Designing a minibinder against a thioesterase-like domain

A protein surface that mixes nonpolar side chains, charged groups and exposed backbone poses a chemical problem: a binder must cover the greasy parts without stranding polar atoms away from water. Here that surface belongs to a fluoroacetyl-CoA-specific thioesterase-like domain-containing protein from the Nitrospinae/Tectomicrobia group, and a 90-residue minibinder meets it with strands and loops. All structures and binding effects described here are computed predictions, not measurements.

Target sequence: MGIEDIPGGAEGAYTVTVAEEHVPPHLRGTNAEVVSTPDLVRFMELACFGAIEPYLAPDFTSVGTVVHLKHLAGTPTGMRLEARARLVERDRRRFVFEAEIFDEEEKVAEGRHERFAVPRERSNEKLAGKIAKVRGRA

Starting binder: GAEVTVRAHLHESGSLTMLARISGTRMVKIALEGPRRPITRADVARLAEIARRALAAGDSESLAANARDFPTLTIIDYETGETRRRELPQ

Each mutant makes one mutation in the running best, initially the starting binder, and is compared with it.

Glu33→Gln removes a charge from the binder's third strand, where glutamate rests against target Pro58. Predicted affinity is essentially unchanged, and the mutation is dropped. Glutamine touches the same proline, suggesting that this contact does not need the charge.

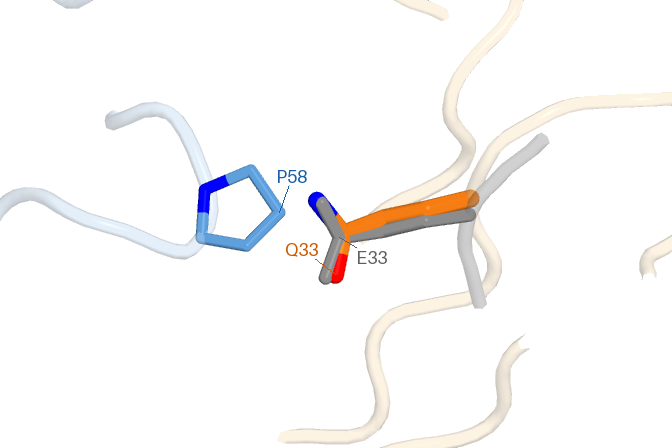
Glu33→Gln beside target Pro58, with the old side chain gray, the new one orange and target residues blue. Dashes in these pictures mark polar contacts in a single prediction; only those that persist from model to model count as bonds in the text.

His11→Tyr enlarges a first-strand ring that lies against target Tyr55 and Leu56. The mutation is predicted to weaken binding greatly, so histidine stays. No reliable bound arrangement emerges; perhaps the site depends on histidine's particular shape and polarity.

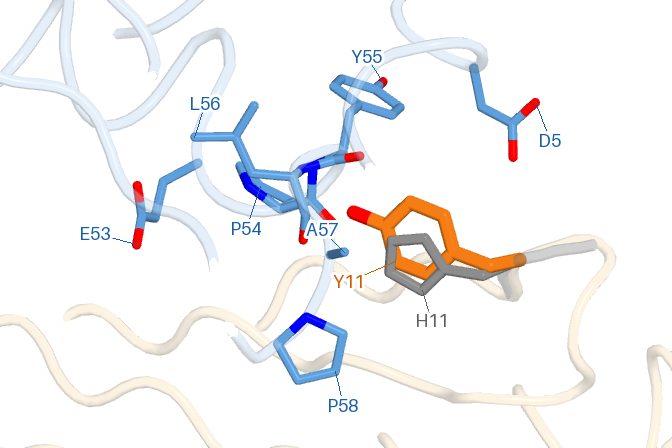
His11→Tyr laid onto the earlier pose, with target Asp5 and Glu53 through Pro58.

Tyr78→Trp alters a binder loop residue that touches target Phe49 and hydrogen-bonds to target Glu53. The modelled interaction is about as strong as before, and tyrosine is retained. Tryptophan reaches target Leu46 as well as Phe49 but gives up the hydrogen bond, plausibly an even trade.

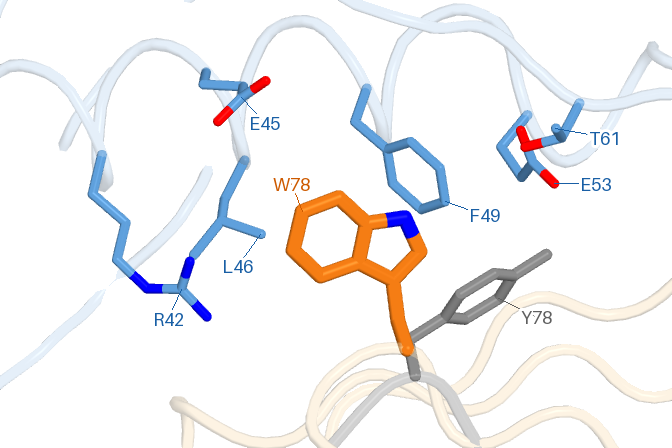
Tyr78→Trp among target residues including Leu46, Phe49 and Glu53.

Thr17→Val swaps a hydroxyl for a methyl on the second strand, where threonine only grazes target Pro54, Leu56 and Pro58. The modelled interface improves, and this mutant becomes the running best. Valine settles against both prolines, while binder His11 gains a hydrogen bond to the target's Pro54 backbone. A wholly nonpolar side chain probably suits these hydrocarbon rings better.

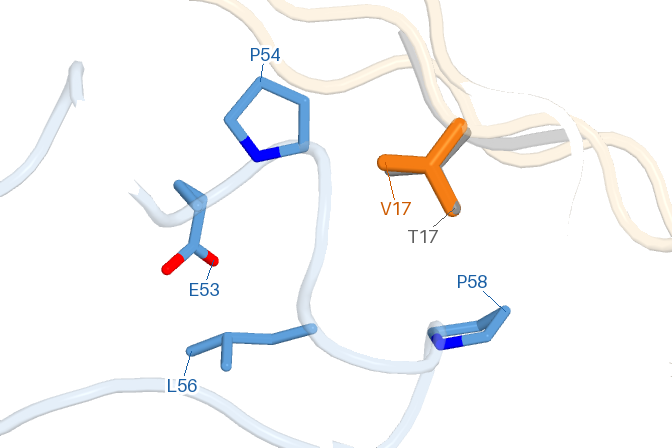
Thr17→Val with target Glu53, Pro54, Leu56 and Pro58.

His11→Arg replaces a ring that now hydrogen-bonds to the backbone of target Pro54 and Leu56 while touching Tyr55 and Leu56. Predicted affinity decreases, and the mutant is set aside. Arginine contacts target Ala57 and forms a salt bridge with target Asp5, which apparently cannot repay the loss of histidine's contacts.

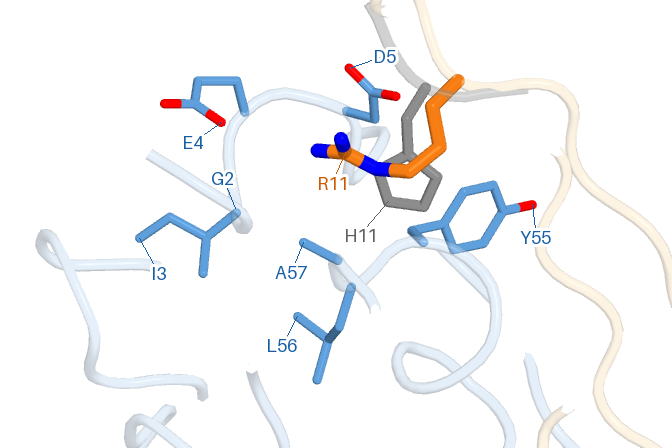
His11→Arg with target residues including Asp5, Tyr55, Leu56 and Ala57.

Ser13→Asp adds a charge at a binder loop position with no lasting target contact. Predicted binding hardly changes, so serine remains. Aspartate touches target Met1, but a contact with a probably mobile chain end may be worth little.

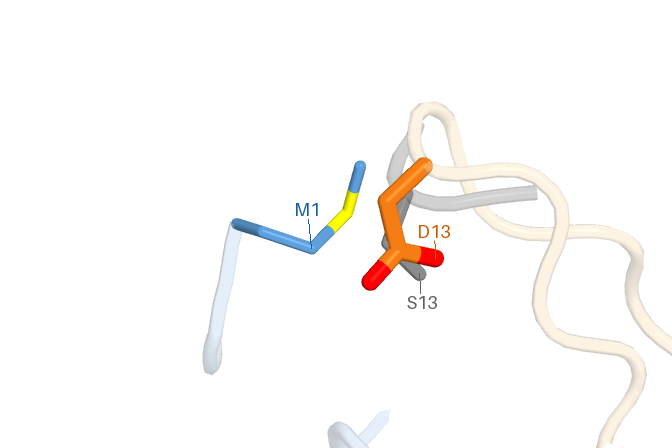
Ser13→Asp beside target Met1.

His11→Met puts a flexible, nonpolar chain in place of the ring that bonds to the target's Pro54 and Leu56 backbone. The modelled interaction gets weaker, and histidine is kept. Methionine touches only target Asp5, and its inability to donate those hydrogen bonds likely contributes.

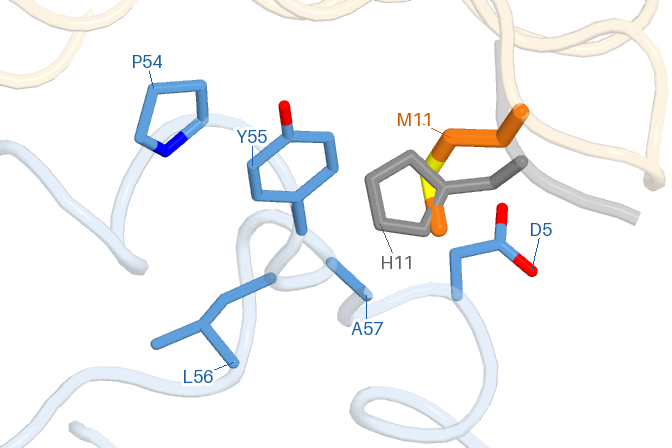
His11→Met with target Asp5 and Pro54 through Ala57.

Leu19→Asp introduces an acid on the second strand, where leucine covers Gly50, Glu53 and Pro54 of a target helix. This is predicted to diminish binding sharply and is discarded. The binder can no longer be placed with confidence. Losing nonpolar cover while bringing a negative charge toward target Glu53 is a plausible cause.

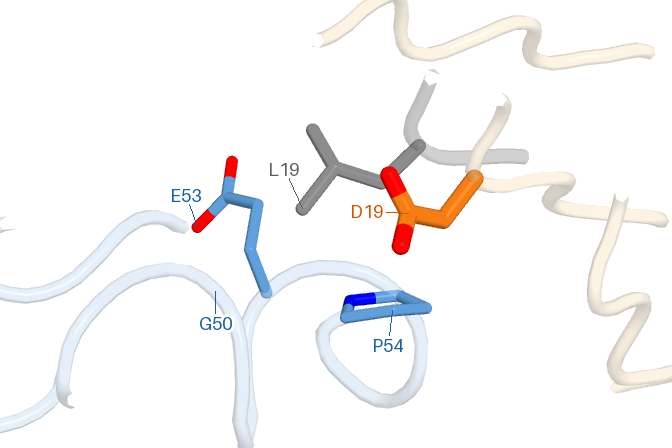
Leu19→Asp with target Gly50, Glu53 and Pro54.

Leu19→Asn offers a neutral amide to the same three target residues. Predicted affinity decreases steeply, and leucine stays. Again there is no dependable bound structure. Charge alone therefore seems insufficient to explain the aspartate result: both replacements are polar, and this patch probably needs hydrocarbon.

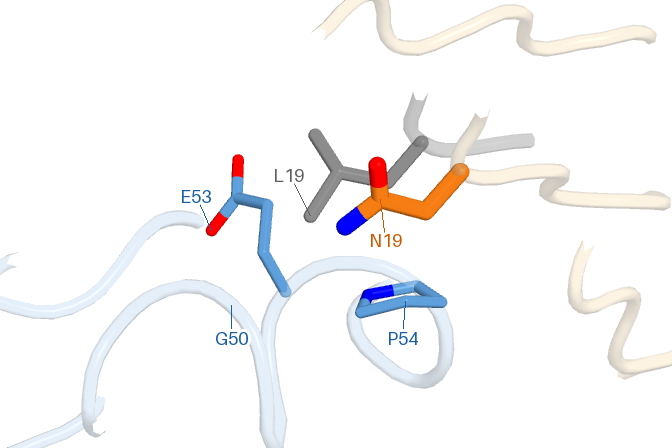
Leu19→Asn with target Gly50, Glu53 and Pro54.

His11→Ile places a branched hydrocarbon where histidine engages target Pro54, Tyr55 and Leu56. The modelled interface deteriorates severely, and the mutation is dropped. Isoleucine touches target Tyr55 and Ala57 without the backbone hydrogen bonds. As with methionine, binder Val17 loses target Pro58 and binder Leu19 loses target Gly50, suggesting that histidine helps seat the neighbouring strand.

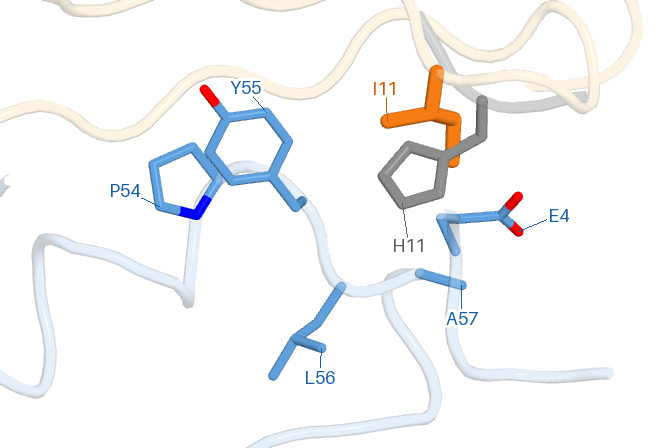
His11→Ile with target Glu4 and Pro54 through Ala57.

Thr25→Ser removes a methyl from a third-strand residue touching target Tyr14 and Val16. The mutation is predicted to strengthen binding and joins Val17 in the running best. Serine keeps only the Tyr14 contact, so the contacts do not explain the gain.

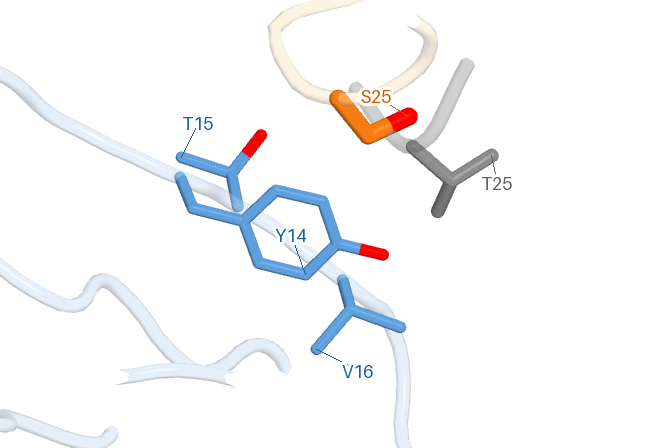
Thr25→Ser with target Tyr14, Thr15 and Val16.

Gly24→Pro stiffens a binder loop whose glycine makes a backbone-to-backbone hydrogen bond with target Thr15. The modelled interaction gets weaker, so glycine remains. The proline backbone bonds to target Tyr14 instead, and binder Ser25 loses its hold on that residue. Proline lacks an amide hydrogen and restricts backbone angles, either of which could disturb the pairing.

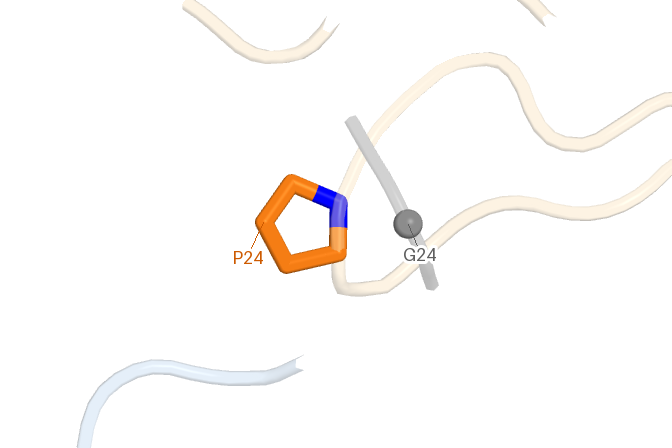
Gly24→Pro, with the old binder laid onto the new pose and no target residue near enough to draw.

Val17→Ile adds one carbon to the side chain resting on target Pro54 and Pro58. Predicted affinity decreases greatly, and valine is retained. Isoleucine touches the same prolines, so the contacts leave the drop unexplained, though the space may be too tight for extra bulk.

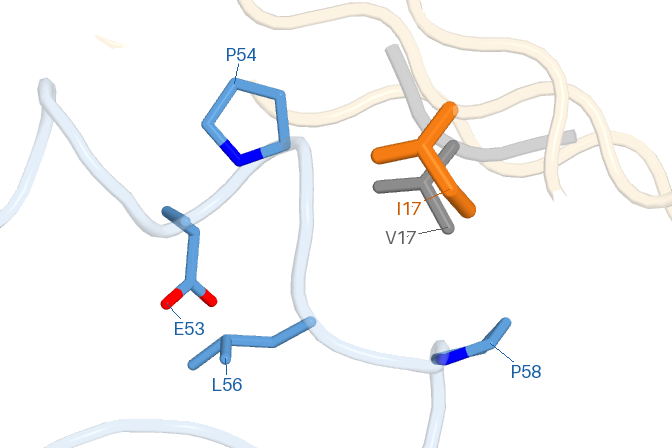
Val17→Ile with target Glu53, Pro54, Leu56 and Pro58.

Leu10→Lys puts a charge at a first-strand position that makes no consistent target contact. The modelled interface is about as good as before, and leucine stays. Lysine merely brushes target Glu4, probably too lightly to form a useful ion pair.

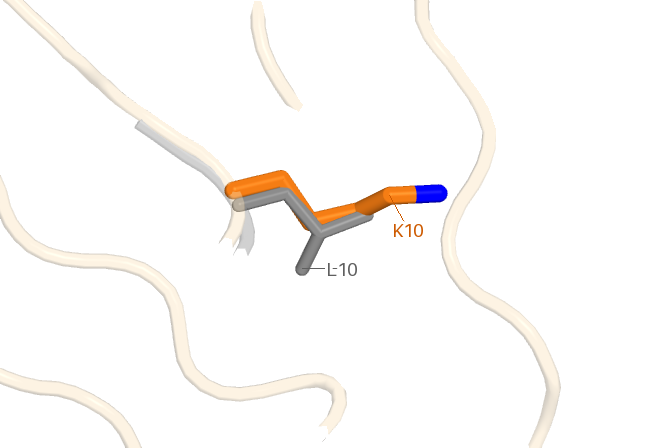
Leu10→Lys, with no target residue near enough to draw.

Lys29→Ile replaces a third-strand residue that lies along target Glu53, forms a salt bridge with it and hydrogen-bonds to the target's Phe60 backbone. The mutation is predicted to weaken binding and is not kept. Isoleucine still touches Glu53, but both polar links disappear, as does the hydrogen bond from binder Tyr78 to that glutamate. Lysine's amino group appears to support a small polar network.

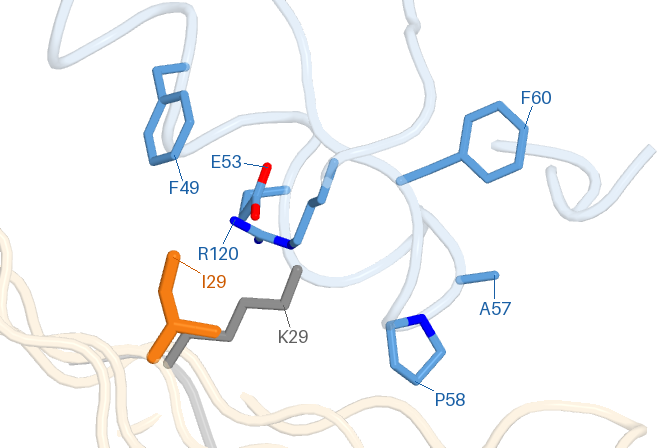
Lys29→Ile with target residues including Phe49, Glu53, Phe60 and Arg120.

Arg21→Gln shortens and neutralises a second-strand residue that touches target Ala13 and hydrogen-bonds to its backbone. This is predicted to boost binding, and the mutant becomes the running best. Glutamine preserves the hydrogen bond, and binder Met27 gains contact with target Gly50, although binder Arg7 loses a bond to the target's Ala51 backbone. A smaller donor may let the surrounding surfaces fit more closely.

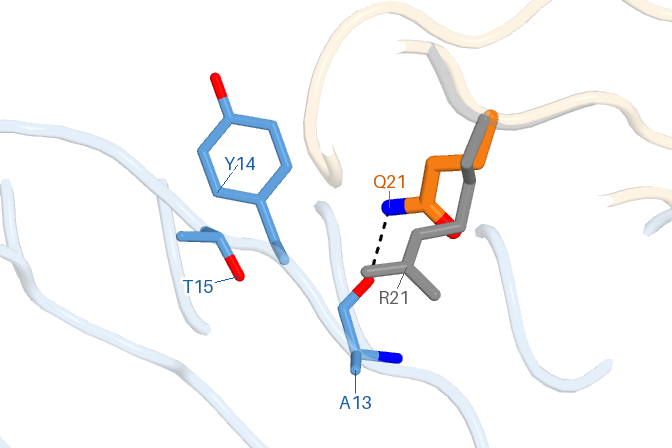
Arg21→Gln with target Ala13, Tyr14 and Thr15.

The best design overall combines Thr17→Val, Thr25→Ser and Arg21→Gln. It is predicted to bind far more strongly than the starting binder, and its interface is modelled with confidence.

Final binder: GAEVTVRAHLHESGSLVMLAQISGSRMVKIALEGPRRPITRADVARLAEIARRALAAGDSESLAANARDFPTLTIIDYETGETRRRELPQ

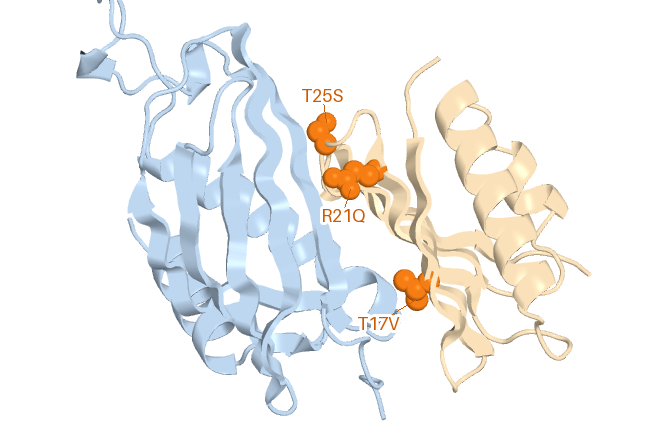
The whole final complex, with the target pale blue, the binder pale orange and side chains that differ from the start as orange spheres.

Against this target, the predictions favor a closely fitted nonpolar centre. Binder Val17 lies against target Pro54 and Pro58, and binder Leu19 covers target Gly50, Glu53 and Pro54. Binder Met27 extends this cover to target Leu46 and Phe49, though no mutant tests it.

Around that centre, they favor polar groups that reach the target's backbone: binder His11 to Pro54 and Leu56, binder Gln21 to Ala13, binder Gly24 to Thr15, and binder Lys29 to Pro58 and Phe60, alongside its salt bridge with target Glu53. Serine is preferred to threonine at binder position 25, while positions 10, 13, 33 and 78 each tolerate the one replacement tried. In the binder, the predictions argue against polar residues at 19, extra bulk at 17, proline at 24, and exchanging the hydrogen bonds of His11 or Lys29 for nonpolar contact alone.